Mutating a minibinder against a Clostridium perfringens AraC family regulator

The target was an AraC family transcriptional regulator from Clostridium perfringens.

Target sequence: NIELNNKNDYFKEFIKSDILQILIHIKRNHVEKNSSLIKIKDNNKILMVREIINYLKENYKEEISIDHICNHVAFSKYYTCRTFKEVTGQTILDYINHIRCINARNLILYNGYTISESAYKSGFNNLSYFSKTYKKYMGLLPSEEKNT

Starting binder: SYEDLSEEELEEFVDETTEFVINMMKLQLDEAGASNLIQDIVMKFIAENGLVEKYRAEFKSRVRSAKTDDDIGEVVYDISYEILVEALTRLLQ

Structure prediction before any mutation:
Amino acid sequence: NIELNNKNDYFKEFIKSDILQILIHIKRNHVEKNSSLIKIKDNNKILMVREIINYLKENYKEEISIDHICNHVAFSKYYTCRTFKEVTGQTILDYINHIRCINARNLILYNGYTISESAYKSGFNNLSYFSKTYKKYMGLLPSEEKNT
Amino acid sequence: SYEDLSEEELEEFVDETTEFVINMMKLQLDEAGASNLIQDIVMKFIAENGLVEKYRAEFKSRVRSAKTDDDIGEVVYDISYEILVEALTRLLQ
Repeated sequence: NIELNNKNDYFKEFIKSDILQILIHIKRNHVEKNSSLIKIKDNNKILMVREIINYLKENYKEEISIDHICNHVAFSKYYTCRTFKEVTGQTILDYINHIRCINARNLILYNGYTISESAYKSGFNNLSYFSKTYKKYMGLLPSEEKNT
Repeated sequence: SYEDLSEEELEEFVDETTEFVINMMKLQLDEAGASNLIQDIVMKFIAENGLVEKYRAEFKSRVRSAKTDDDIGEVVYDISYEILVEALTRLLQ
């Protein structure tokens, strides 16, 4: 089994070579990014907001709390909410309601669901609130969609 | 400002932000061209050797010294960098 031992040794050396190149790249990036620390700070905020948006896109149909979002991204409630609004221009709640309305519109227009069914399937639990919110984001009441 | 956090609030904040350090480490590995296999090897080494916990005191100290939310982003990057350099260096030995 000399051939198998040689392949394992070659594989280990290949792995170490990759690790060395990665280490050099990370150190080189660190030196270069010291002259652009502001871009690094903004990138961290953008990454956090992107993770929040991904979480919302996967979970908006369920009941969502700020606590669940903060636990997911591992940041405090204060920092999470402030940073989200800073980057997106919207509160987290506004964003959730917006994507829920987009989903409800698709259900009403293209999937044959009633307005009530579409609201509940999109994560709303109050039809009066749904109608008000829908008009805010879509420009018309859900009942008015069939005229378009 | 983060200097006004109670010790309990600081511990909670640090606990809550650890995932961002982990995600930043993964981002740095990806930017460096690490394959999924290499990323798995490095992240497994970090977990098995408790490197995130090892740097917790430094992380907490840097958070306490942060004056703005932008400073927190810098702390997350710096801590992730230090952990990665240690992990990668030890994997070469």

Nothing was measured in the lab; every structure and outcome here was a computer prediction.

In round 1, the model estimated that T18I+Y77H+Y81Q sharply diminished binding. Binder Y81 had rested against target I26, K27 and H30, while Y77 only grazed the target and T18 made no steady contact. The variant could not be placed reliably. Losing the Y81 ring was a plausible but unisolated cause, and the starting design remained the baseline.

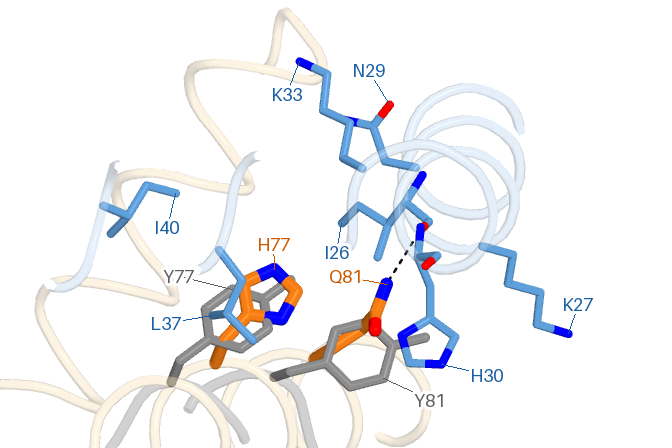
Y81Q and Y77H near target I26, K27 and H30, with old side chains gray, new ones orange and target residues blue. Only one of the repeated predictions is pictured each time, with dashes for its possible hydrogen bonds; the text counts only contacts that most of the models share.

The thing to know about round 2, M24F+L27F+A32G, is that it left the predicted interaction about the same. In a shifted pose, binder F27 reached target E86 and F24 brushed target I46, but glycine gave up alanine's packing against target I22 and I26. Gains and losses may have cancelled, and nothing was kept.

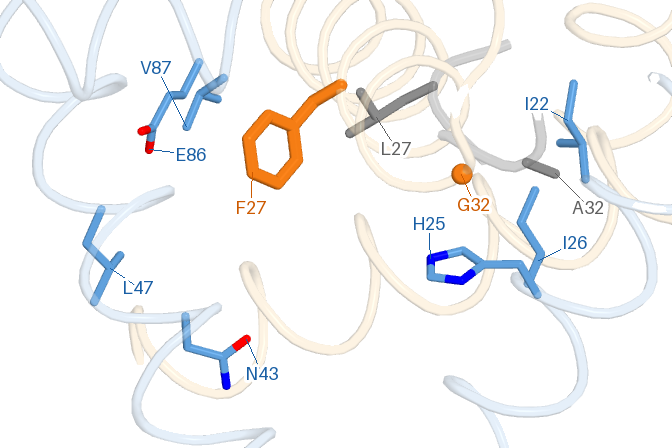
A32G and L27F with target I22, I26 and E86.

Round 3, E31Y+L88M: a better predicted binder, and the new baseline. Binder E31 had lacked a steady partner, whereas tyrosine lay against target N29, L37 and T88 and hydrogen-bonded to the T88 backbone. The flexible binder M88 kept leucine's hydrophobic contacts with target I19, I22 and L23 and added I26. Either could have helped. The pose also shifted, moving binder F20 from target F75 to K41, D42 and N43.

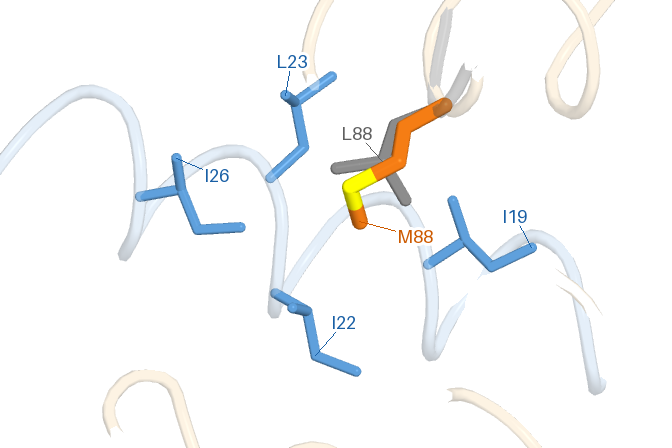
L88M with target I19, I22, L23 and I26, the old binder overlaid on the new pose.

In round 4, Y2F+F20D was estimated to make little difference to binding and was not kept. Binder position 2 stayed out of contact. Aspartate merely grazed target N43 where phenylalanine had covered K41, D42, N43 and I46, suggesting that this packing was dispensable.

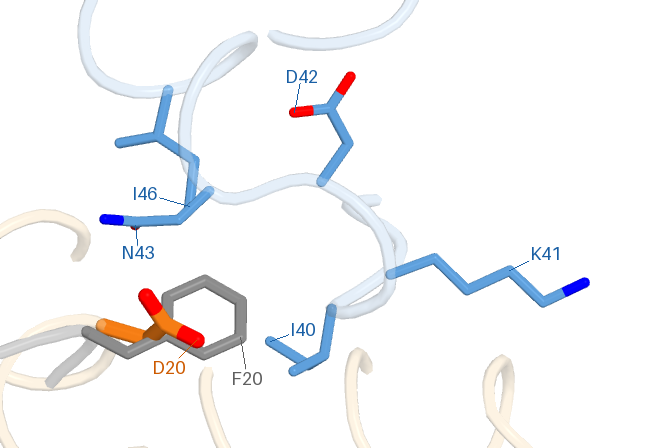
F20D beside target K41, D42, N43 and I46.

The point about round 5, F20L+L27P+E74K, is that it greatly weakened the modelled interaction, leaving no trustworthy pose. Binder L27 had sat against target L37, I46 and R50, and proline probably both removed that packing and disturbed the binder's first helix. The other mutations may have contributed, and all were dropped.

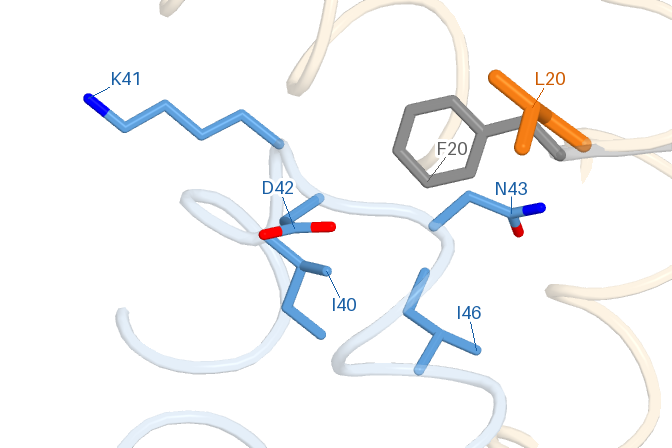
F20L near target K41, N43 and I46, the variant overlaid on the earlier pose.

Round 6, Y31F+D78E+L92P: a better binder by prediction, carried forward. Binder F31 lost the hydrogen bond but contacted target L37, T88 and Q90, so the hydroxyl appeared unnecessary. Binder P92, in the terminal loop where proline is easier to accommodate, stayed against target K16, I19 and L20 and added a backbone hydrogen bond to K16. Binder position 78 still only skimmed target H30.

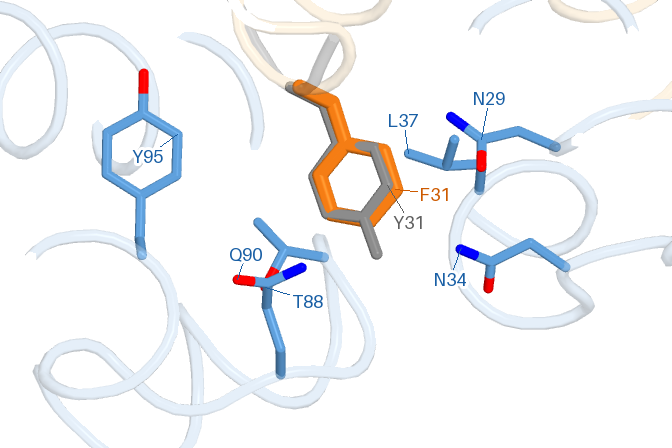
Y31F among target L37, T88 and Q90.

In round 7, the model estimated that F31V alone boosted binding, and it joined the baseline. Valine retained only target T88 among the ring's partners, while binder L27 gained target V87. Perhaps a compact hydrophobic side chain let this helix seat better.

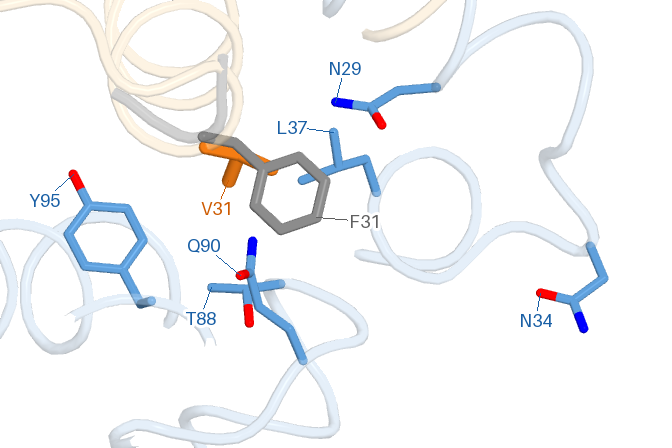
F31V with target L37, T88 and Q90.

What mattered about round 8, F20Q+G33Q+A34Y, was a much weaker predicted interaction, with no dependable pose. The binder's small loop residues G33 and A34 had lain by target I22, with G33 also near target H98, I99 and I102. Larger side chains may have crowded that spot. The baseline stood.

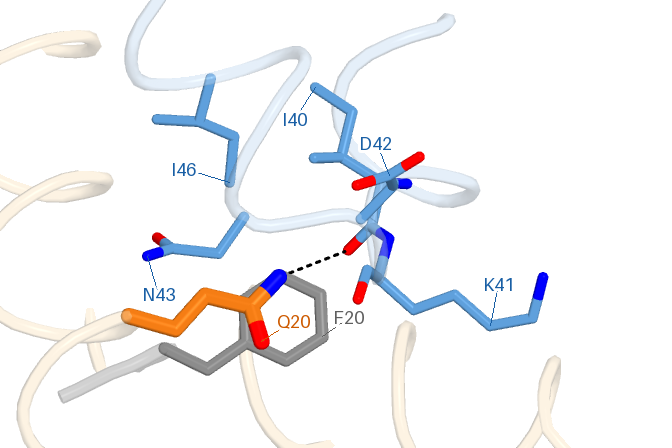
F20Q beside target I40, K41, N43 and I46.

Round 9, A34Y+P92E: a worse predicted binder, also discarded. Binder Y34 kept the backbone hydrogen bond to target K57 and added contacts with target D18, Q21 and I102. Binder E92 held target L20 but lost I19. A charge beside that hydrophobic patch, or bulk in the loop, may have outweighed the extra contacts.

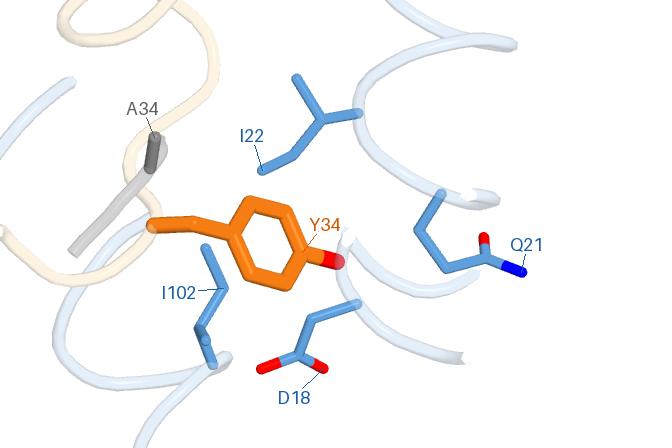
A34Y with target D18, Q21, I22 and I102.

In round 10, F20N+E78D was computed to diminish binding and was dropped. Asparagine surrendered phenylalanine's packing for a light touch on target N43, and binder V85 lost target K27. Since aspartate at binder position 20 had been tolerated, and either acid at 78 hardly met target H30, the contacts did not clearly explain this.

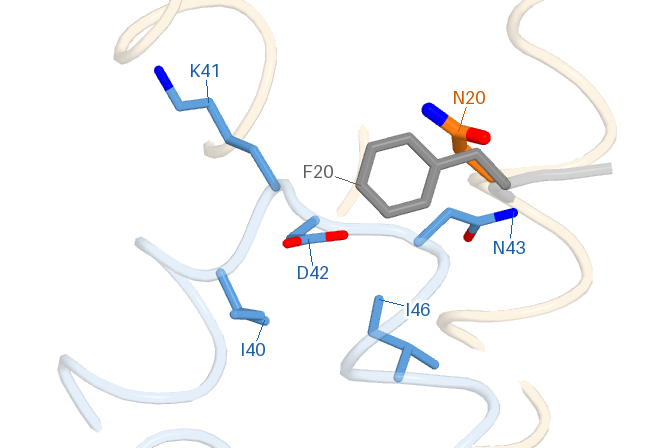
F20N near target I40, K41, N43 and I46.

The thing to know about round 11, V31E, is that it severely weakened the predicted interaction. Glutamate left target T88 and only brushed N29, the pose moved, and binder N23 lost its hydrogen bond to target N43. Tyrosine, phenylalanine and valine had all packed here, so the site probably disfavored burying a carboxylate. Valine stayed.

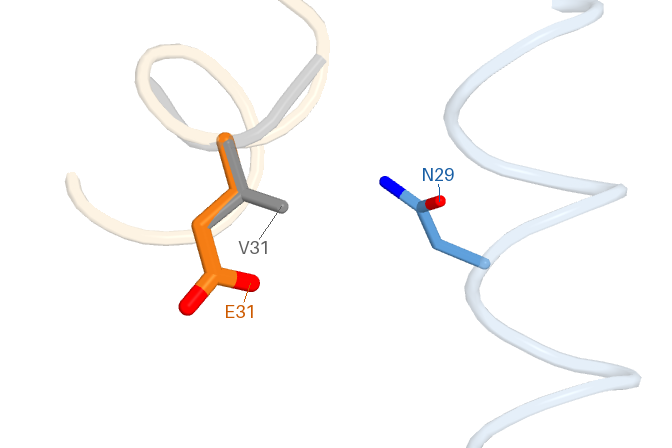
V31E near target N29, the old binder overlaid on the new pose.

Round 12, F20H+N23M: no real change in predicted binding, and no new baseline. The two binder positions roughly traded jobs, possibly compensating for each other. H20 took over hydrogen bonding to target N43, while M23 took over packing against target I46.

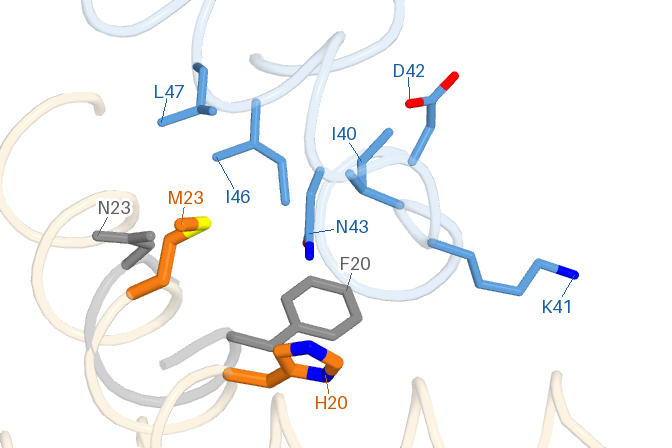
F20H and N23M with target N43 and I46.

In round 13, the model estimated that F20I+L37F boosted binding, and both were kept. Binder I20 contacted only target N43, while binder F37 presented a larger hydrophobic face to leucine's old partners, target F11 and I15. Binder E74 also gained a backbone-to-backbone hydrogen bond with target I38. Neither mutation was tested alone.

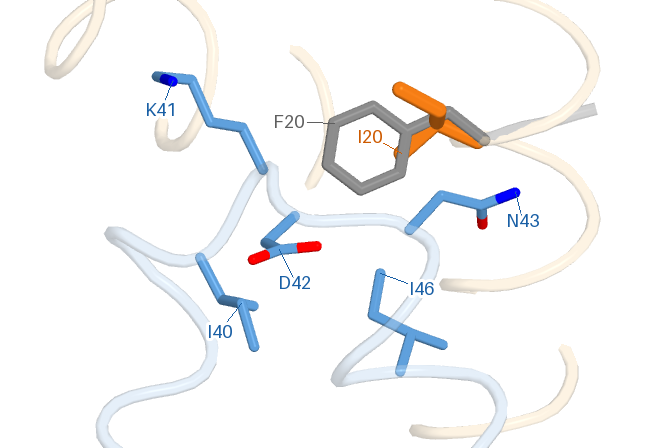
F20I beside target K41, N43 and I46.

The news from round 14, G33R+N36L, was a far weaker modelled interaction, so the baseline held. Arginine hydrogen-bonded to target Q90 and H98, but leucine lost asparagine's bond to target K57, and binder Q39 lost its bond to target R50. The new contacts apparently could not replace the old ones.

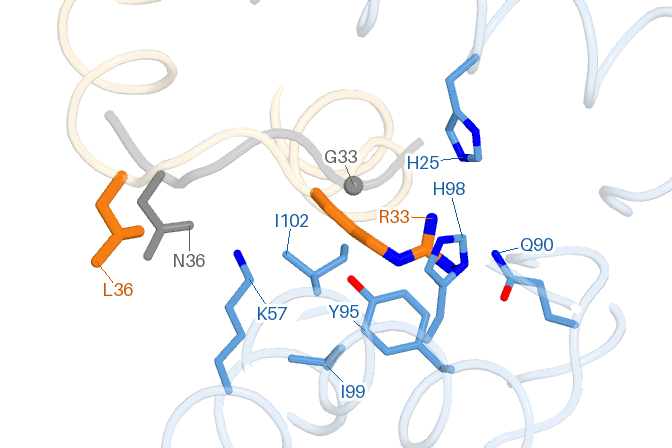
G33R and N36L with target K57, Q90, Y95 and H98.

Round 15, A32K: a much worse predicted binder, and not kept. Alanine had nestled against target H25 and I26, where a long, charged lysine probably did not fit. With no reliable pose for the variant, that remained an inference.

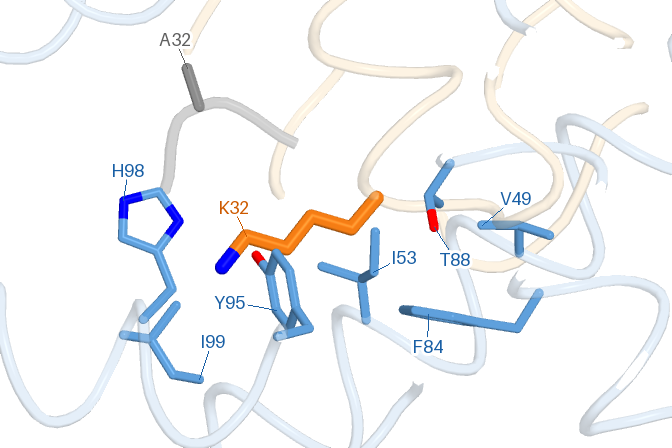
A32K near target I53, T88 and Y95, the variant overlaid on the earlier pose.

In round 16, N23I+N36V was estimated to cut binding steeply and was rejected. The binder's asparagines had hydrogen-bonded to target N43 and K57 respectively, which neither hydrophobic side chain could do. Both variants lacking binder N36 fared badly, pointing to its bond without isolating it.

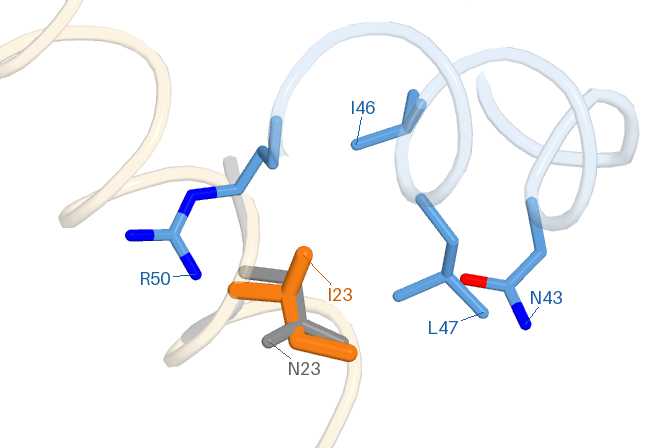
N23I with target N43, I46, L47 and R50.

The best design came from round 13. It carried F20I+E31V+L37F+D78E+L88M+L92P and was predicted to bind far better than the start, with a confidently modelled interface.

Final binder: SYEDLSEEELEEFVDETTEIVINMMKLQLDVAGASNFIQDIVMKFIAENGLVEKYRAEFKSRVRSAKTDDDIGEVVYEISYEILVEAMTRLPQ

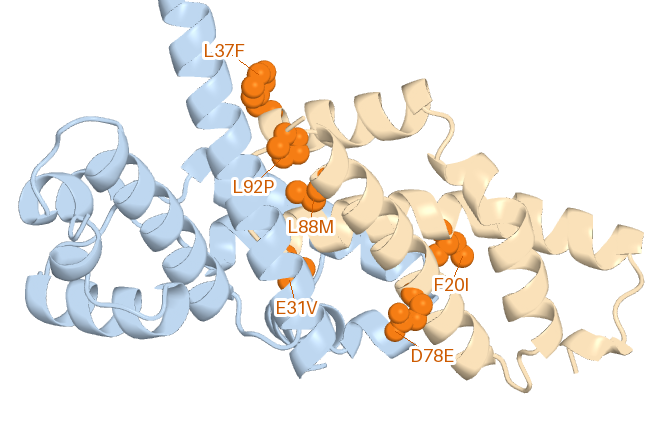
The final complex, target pale blue and binder pale orange, with side chains that differ from the start as orange spheres.

Overall, the predictions favored hydrophobic cover for the target's helical stretch of F11, I15, I19, I22, L23 and I26, supplied by binder F37, I38, I41, Y81, M88, L91 and P92. Binder L27 covered target L37 and I46. The clearest preferences, from single mutations, were a compact nonpolar residue at binder position 31 against target T88, and alanine over lysine at binder position 32.

The favored design also gave the target's polar side chains partners. Binder D30 formed salt bridges with target R50 and K57, while binder N23, N36 and Q39 hydrogen-bonded to target N43, K57 and R50 respectively. Binder position 20 did not seem to need an aromatic ring. The predictions argued against glutamate at binder position 31 and lysine at 32 and, less certainly because mutations came together, against bulk at 33 and 34, hydrophobic replacements for N36, proline at 27, glutamate at 92 and loss of Y81.